# A minibinder against a Bacillota lactoylglutathione lyase family enzyme

The starting design is a 68-residue minibinder that lays its first helix and fourth strand against a catechol 2,3-dioxygenase-like lactoylglutathione lyase family enzyme from Bacillota. All structures and binding effects described here are computed predictions, not measurements.

Target sequence: MIEGLSHITFTVRNTDKTAELFKRMFNAKEVYYNGEKKHSLFEERFFIIGGQCMTIIQDRNTINRTYHHIAFKISNSDVESYLEKIEDLNLELKQYIERIVDKKHSIYFYDYDNNLFELHTETLEEKLASYRV

Starting binder: DDFHISEVDFFLYEELKDIAAYYGGQLVDIEASDEAPDILKLTLDTGKIFYVEATKKGNRVKLEVIKV

Structure prediction before any mutation:
Amino acid sequence: MIEGLSHITFTVRNTDKTAELFKRMFNAKEVYYNGEKKHSLFEERFFIIGGQCMTIIQDRNTINRTYHHIAFKISNSDVESYLEKIEDLNLELKQYIERIVDKKHSIYFYDYDNNLFELHTETLEEKLASYRV
Amino acid sequence: DDFHISEVDFFLYEELKDIAAYYGGQLVDIEASDEAPDILKLTLDTGKIFYVEATKKGNRVKLEVIKV
């Protein structure tokens, strides 16, 4: 039986820059960094974001941009704060979409390595309720 | 900023689909309205039709259901 999600891994060119992004944008808590030991072949760092383990491993290459993404739930009251952080960190805002009818917000942005993230205000429960499930 | 229906991608499609779900239906068609390219005509599987105004400023889009 699958017991849950263990982690998600991203490739990034500069783990220090991404660590700053994760800490400032996602309030990430860094829990492991192999760069403190000399014997590692690839720089690797682990973070806790919203109780979930997110890992980064250094790669010289970026990925191609696709629709593939990770979505985090945020509060409606924090939307403007996150839009400001995207600008302050020089991240690329892909799309910010506001739905007036139900007061929902979705923010899509790329990190420095073309990994796509979504911040949204709709819960899964709310979405399933509107689909009548 | 002028919105055009050719700008409807996966990101906007998903939000338009969720508006249709909010009104109890599945989105089956999206067209530009006869009146303006920034007013989208959404057809639901129930046969119900909605008009959504897409107001664009850079990468920011506001979707508002309007009466036509």

The binder's helix runs from target Y67, across I97 and R99, to V101 and Y131, while its strand pairs with the target backbone from Y96 to I100. Throughout, residues cited with numbers of 66 or above belong to the target, and the rest to the binder. Each step is compared with the baseline, the best design so far, and mutations carry forward only where stated.

## The strand edge and the helix face

Step 1 combines A21Y, at a helix residue touching target Y131, with L63W, at a strand residue that rests on I97 and pairs with the backbone of E98 and I100. The predicted loss is large, and no reliable binding mode emerges. Either bulky ring may crowd the interface.

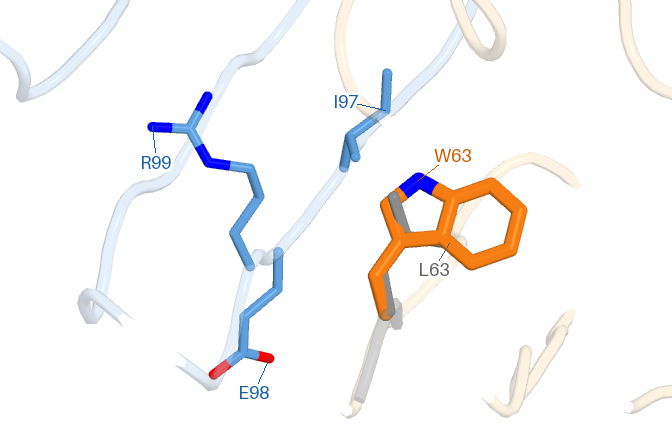
L63W beside target I97, E98 and R99, with the old side chain gray, the new one orange and target residues blue. Here and below, any dashes link polar atoms that lie close in one sampled model; the description keeps to bonds found in a majority of the models.

Step 2 makes D18W and R60L. Binder D18 forms salt bridges with target R99 and K127 and a hydrogen bond with Y131, while R60 lies against Y96. The pair is predicted to be very harmful. The binder's placement becomes uncertain, plausibly because the salt bridges are gone.

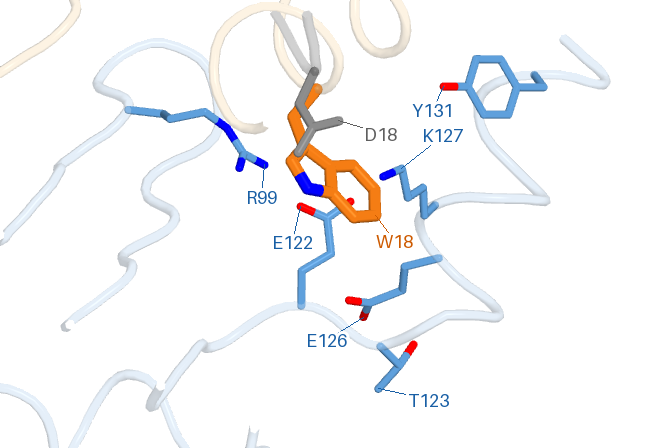
D18W among target R99, E122, K127 and Y131.

In step 3, Y22M replaces a ring touching target V101 and D102. It is predicted to be harmless, but is not adopted. Methionine reaches both loop residues, suggesting that this contact needs no aromatic ring.

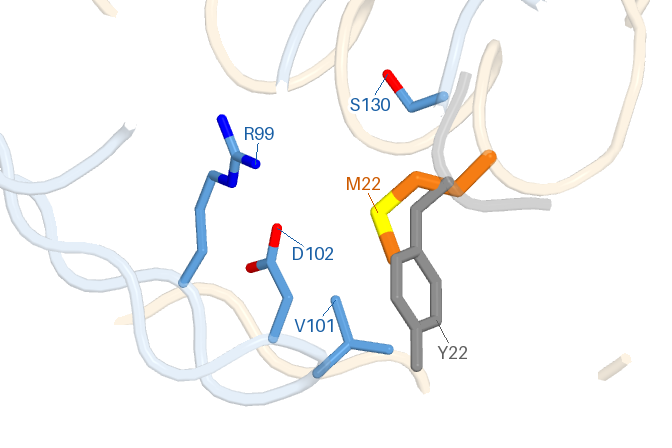
Y22M near target V101 and D102.

Step 4, K62F, changes a strand residue resting on target I100. The result is a predicted loss. Without a dependable model of the complex, the cause is unclear.

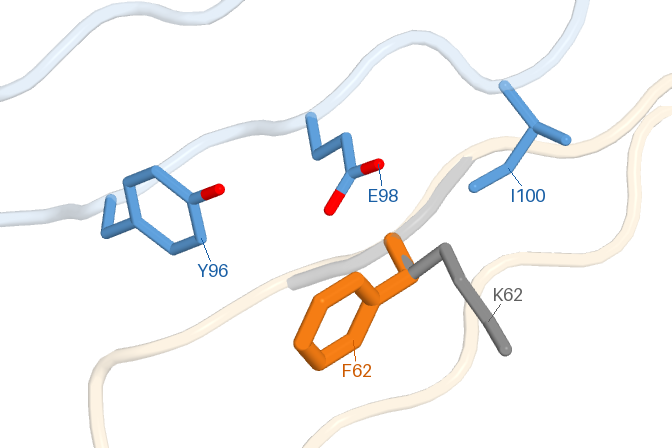
K62F with target Y96, E98 and I100.

Step 5 joins F10M, at a contact with target Y67, to L63G, at the strand's contact with I97. A large loss is predicted, with no settled placement. Glycine may loosen the strand and remove packing, although F10M could contribute.

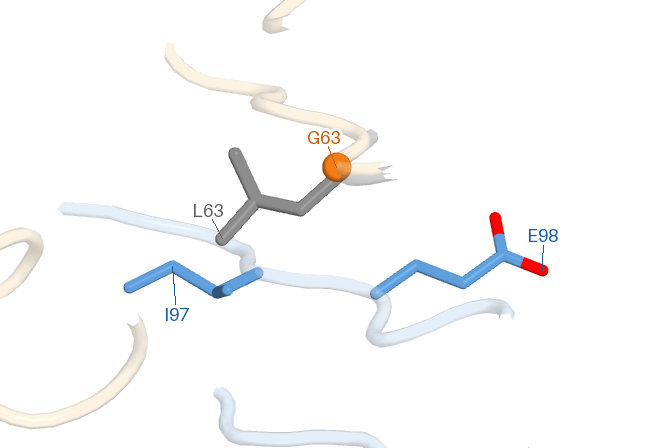
L63G beside target I97 and E98.

## The first turns of the helix

Step 6 introduces F11M where the ring nestles among target Y67, K94, Y108 and L116. Predicted binding is essentially unchanged, and F11 stays. Methionine keeps the same partners, so a flexible nonpolar chain appears adequate here.

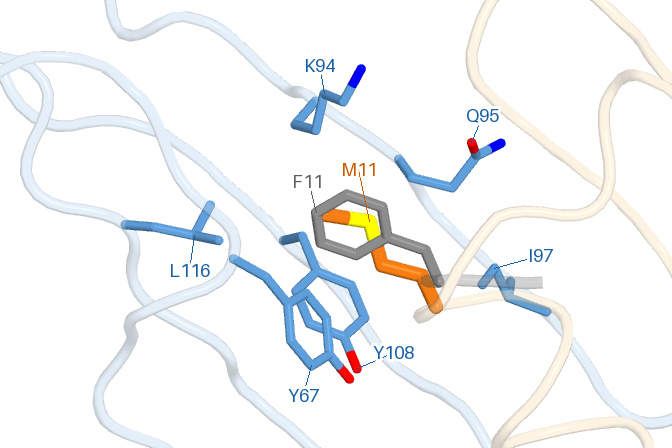
F11M among target Y67, K94, Y108 and L116.

Step 7 pairs E14L with E15Y. Binder E14 only grazes target Y67. E15 lies over I97, forms a salt bridge with R99 and a hydrogen bond with S106, and sits near the like-charged E118. The combination is predicted to be harmful. No trustworthy arrangement results, perhaps because tyrosine is too large for the site.

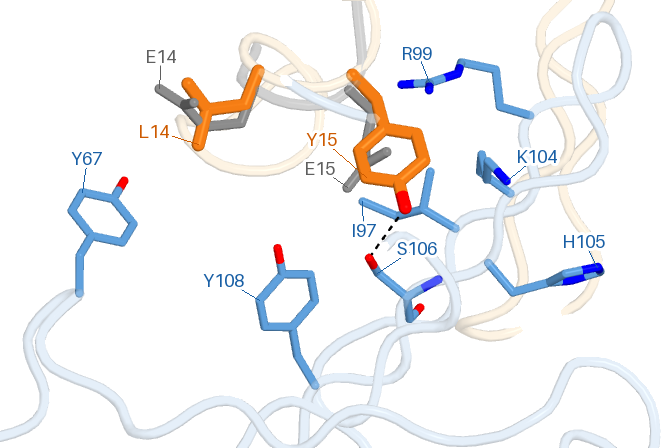
E14L and E15Y near target Y67, I97, R99 and S106.

In step 8, E15A alone replaces the glutamate lying against target I97 and R99. The predicted gain is large, and this becomes the baseline. Alanine still touches both, and further along the helix K17 meets target Y131, I19 meets V101 and A21 meets S130. A small, neutral residue probably lets the helix settle and eases repulsion from E118, outweighing the lost polar bonds.

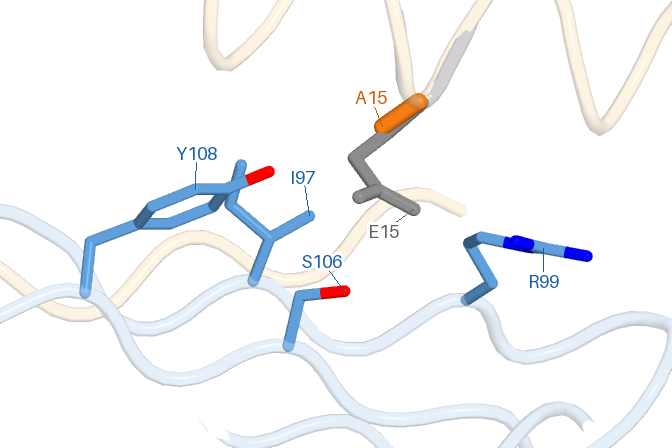
E15A with target I97, R99, S106 and Y108.

Step 9 applies F10K and F11Y to the two rings touching target Y67. This is predicted to be harmful. Both replacements keep their partners, though binder K17 leaves Y131. Added charge or a hydroxyl may be costly on this largely nonpolar patch.

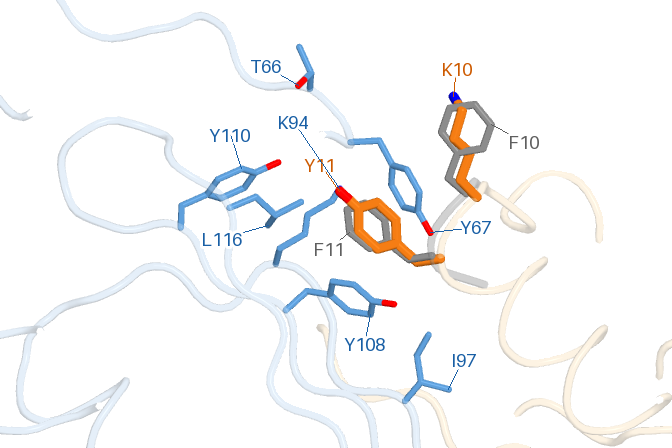
F10K and F11Y near target Y67, K94, Y108 and L116.

Step 10, A15W, alters the alanine facing target I97 and R99. A large predicted loss follows, and the binder cannot be placed reliably. Together with the tyrosine variant, this suggests that position 15 has little room.

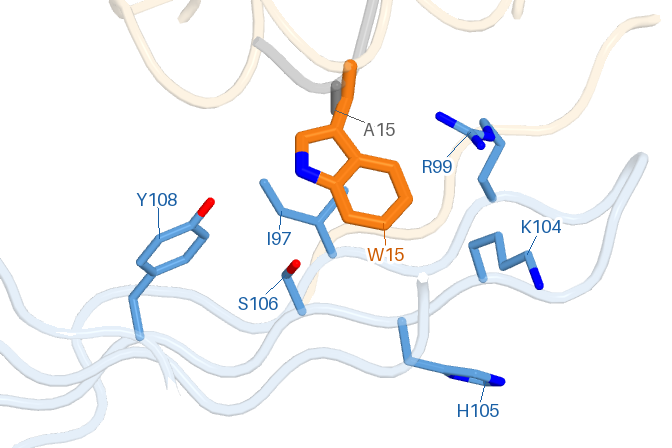
A15W among target I97, R99, S106 and Y108.

## Around the target's Q95 and I97

Step 11 makes E7D, in a loop without stable target contact, and L12I, at a residue touching target I97. The pair is predicted to be helpful and joins the baseline. I12 reaches Q95 as well as I97, and binder F11 also gains Q95. D7 stays unengaged, so isoleucine's shape is the likelier cause, though it is not tested alone.

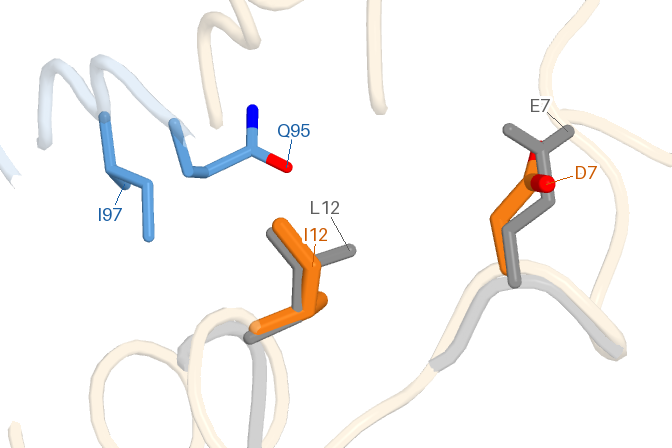
L12I and E7D with target Q95 and I97.

Step 12 combines V61L, where the backbone pairs with target Y96 and E98, and K62Y, at the contact with I100. The change is predicted to be harmless, and the baseline stands. L61 adds I97, Y62 lies on Y96 and E98, and R60 forms a salt bridge with target E80. These additions may be offset as I12 loses Q95 and I97, and I19 loses V101.

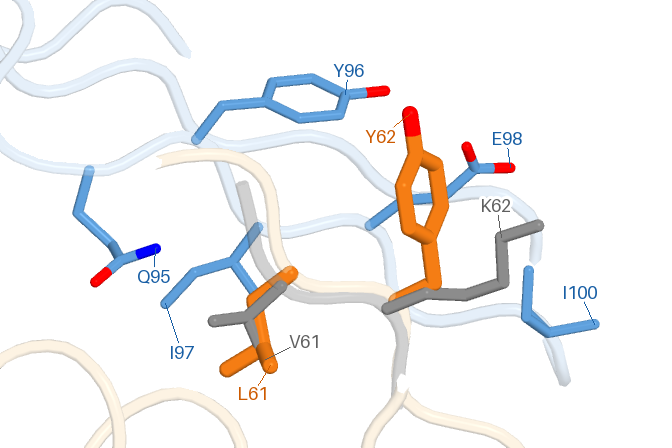
V61L and K62Y along target Y96, I97, E98 and I100.

Step 13 brings the loop mutations D9N and N59K. Binder D9 brushes target K94, while N59 touches L93 and K94 and hydrogen-bonds to the L93 backbone. There is a predicted gain, and both carry forward. N9 hydrogen-bonds to Q95, and K59 gives up the L93 bond but keeps its packing and its own backbone bonds. The new bond or the shift in charge could be responsible.

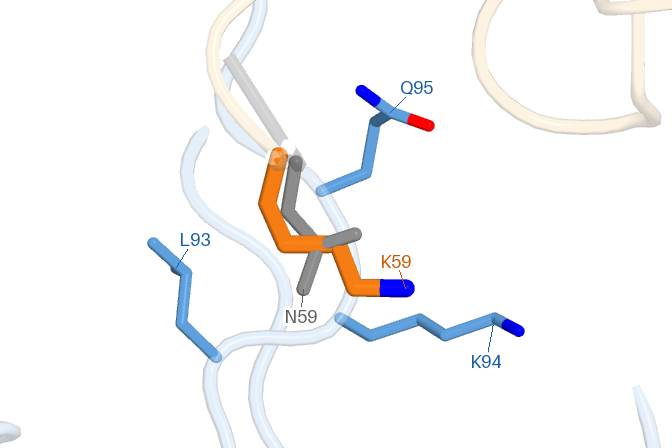
N59K beside target L93, K94 and Q95.

Step 14 tests I12N, at the contact with target Q95 and I97, alongside K17T, at a marginal contact with Y131. The predicted loss is large. N12 hydrogen-bonds to Q95, but N9 no longer does, and neither N12 nor A15 rests on I97. Lost nonpolar packing is a likely explanation.

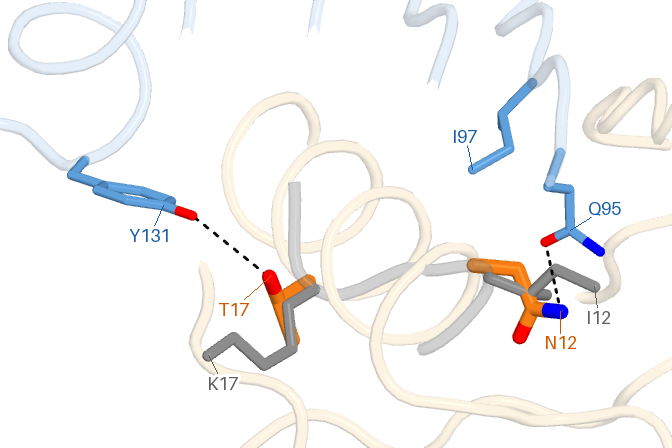
I12N and K17T with target Q95, I97 and Y131.

Step 15 unites F11M, in the pocket by target Y108, with V61L, opposite Y96 and E98. Although each appeared in a neutral step, together they are predicted to be harmful. Position 11 and N9 both lose Q95, and I12 loses I97. Phenylalanine may matter more now that the baseline engages Q95.

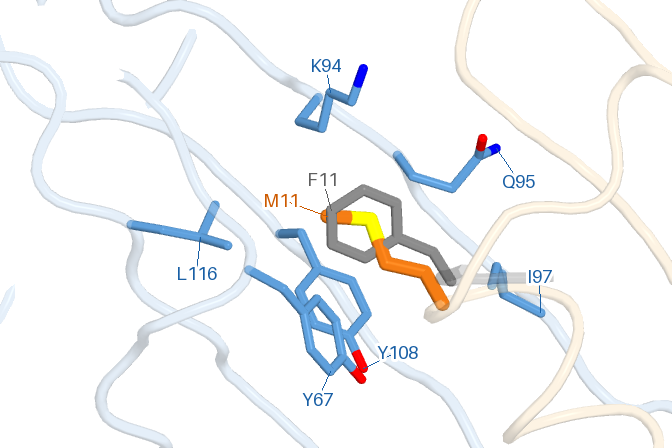
F11M among target Y67, Q95, Y108 and L116.

## Along the helix and its neighbours

Step 16 makes K17M and A21N, where lysine skims target Y131 and alanine sits against S130 and Y131. A loss is predicted. M17 has no lasting contact, and N21 hydrogen-bonds to Y131 but leaves S130. The new bond may not repay the loss of alanine's close fit.

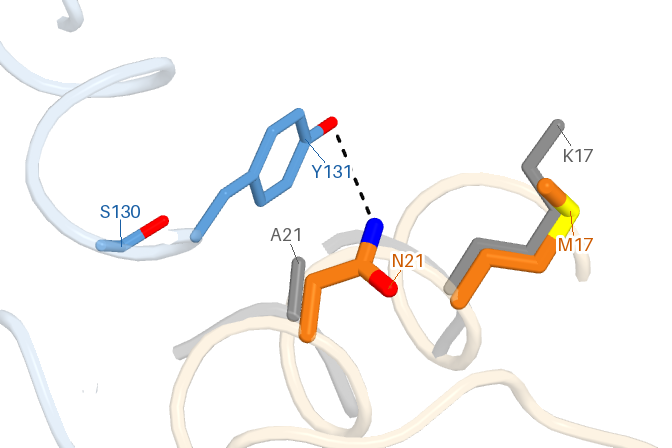
A21N and K17M near target S130 and Y131.

In step 17, Y23W enlarges a ring touching target V101. It is predicted to be very harmful. Tryptophan still touches V101, so the contacts do not explain the result.

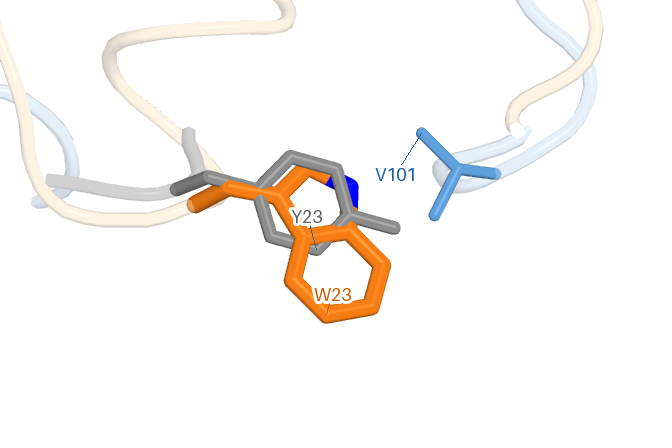
Y23W beside target V101.

Step 18 couples D18K, at the salt bridges to target R99 and K127, with K59W, against L93 and K94. The outcome is a large predicted loss. W59 keeps the same contacts, whereas K18 pairs with E122 but sits near the positive R99 and K127, and A21 loses Y131. Charge reversal is the more probable cause.

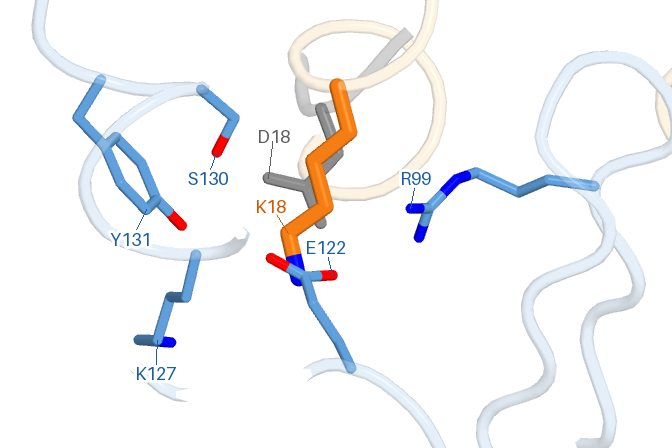
D18K among target R99, E122, K127 and Y131.

Step 19 combines I12H, at the contact with target Q95 and I97, and V61L, in the strand paired with Y96 and E98. This is predicted to be strongly harmful. The strand pairing holds, but H12 trades its packing for a hydrogen bond to Q95, and N9 loses its own. As with asparagine, a polar residue seems to suit position 12 poorly.

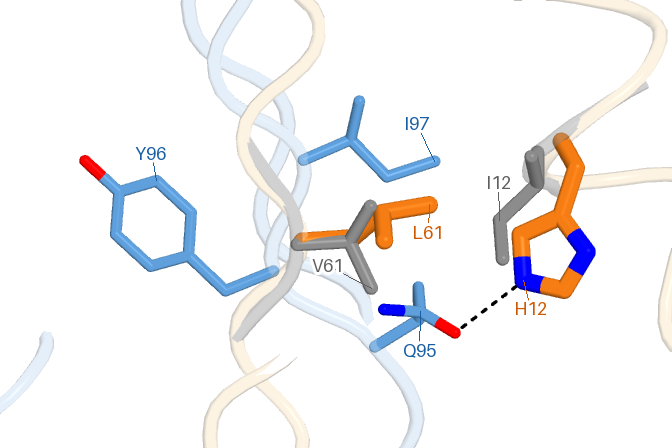
I12H and V61L with target Q95, Y96 and I97.

## The whole interface

The best design overall comes from step 13 and carries E7D, D9N, L12I, E15A and N59K. Its interface is modelled with confidence, and its predicted gain over the start is large.

Final binder: DDFHISDVNFFIYEALKDIAAYYGGQLVDIEASDEAPDILKLTLDTGKIFYVEATKKGKRVKLEVIKV

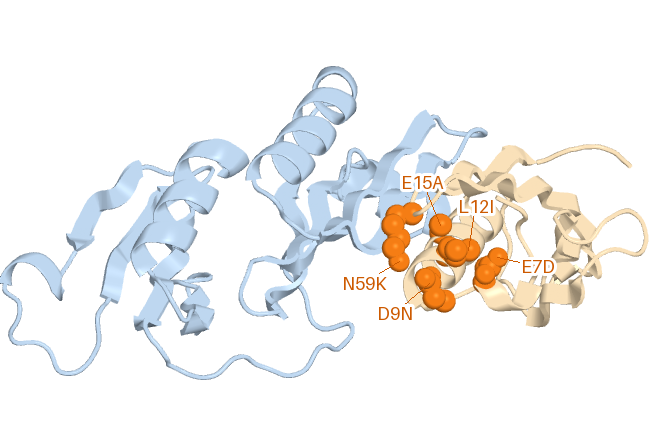
The final complex, with the target pale blue, the binder pale orange and side chains that differ from the start as orange spheres.

The predictions favor a closely seated helix beside a strand whose positions 61 and 63 pair with the target backbone. The clearest preference is for a small, neutral residue at binder position 15, over target I97 and R99. Nonpolar side chains appear to suit positions 10 to 12, with phenylalanine at 11 filling the pocket and isoleucine at 12 covering Q95 and I97. Paired mutations also point to an acid at 18 between R99 and K127, alanine at 21, leucine at 63, and N9 together with K59.

The predictions disfavor bulky rings at 15, tryptophan at 23 and phenylalanine at 62. Less directly, they argue against polar residues at 12, lysine or tryptophan at 18, and glycine or tryptophan at 63. On this surface, they favor keeping close nonpolar packing over trading it for a hydrogen bond.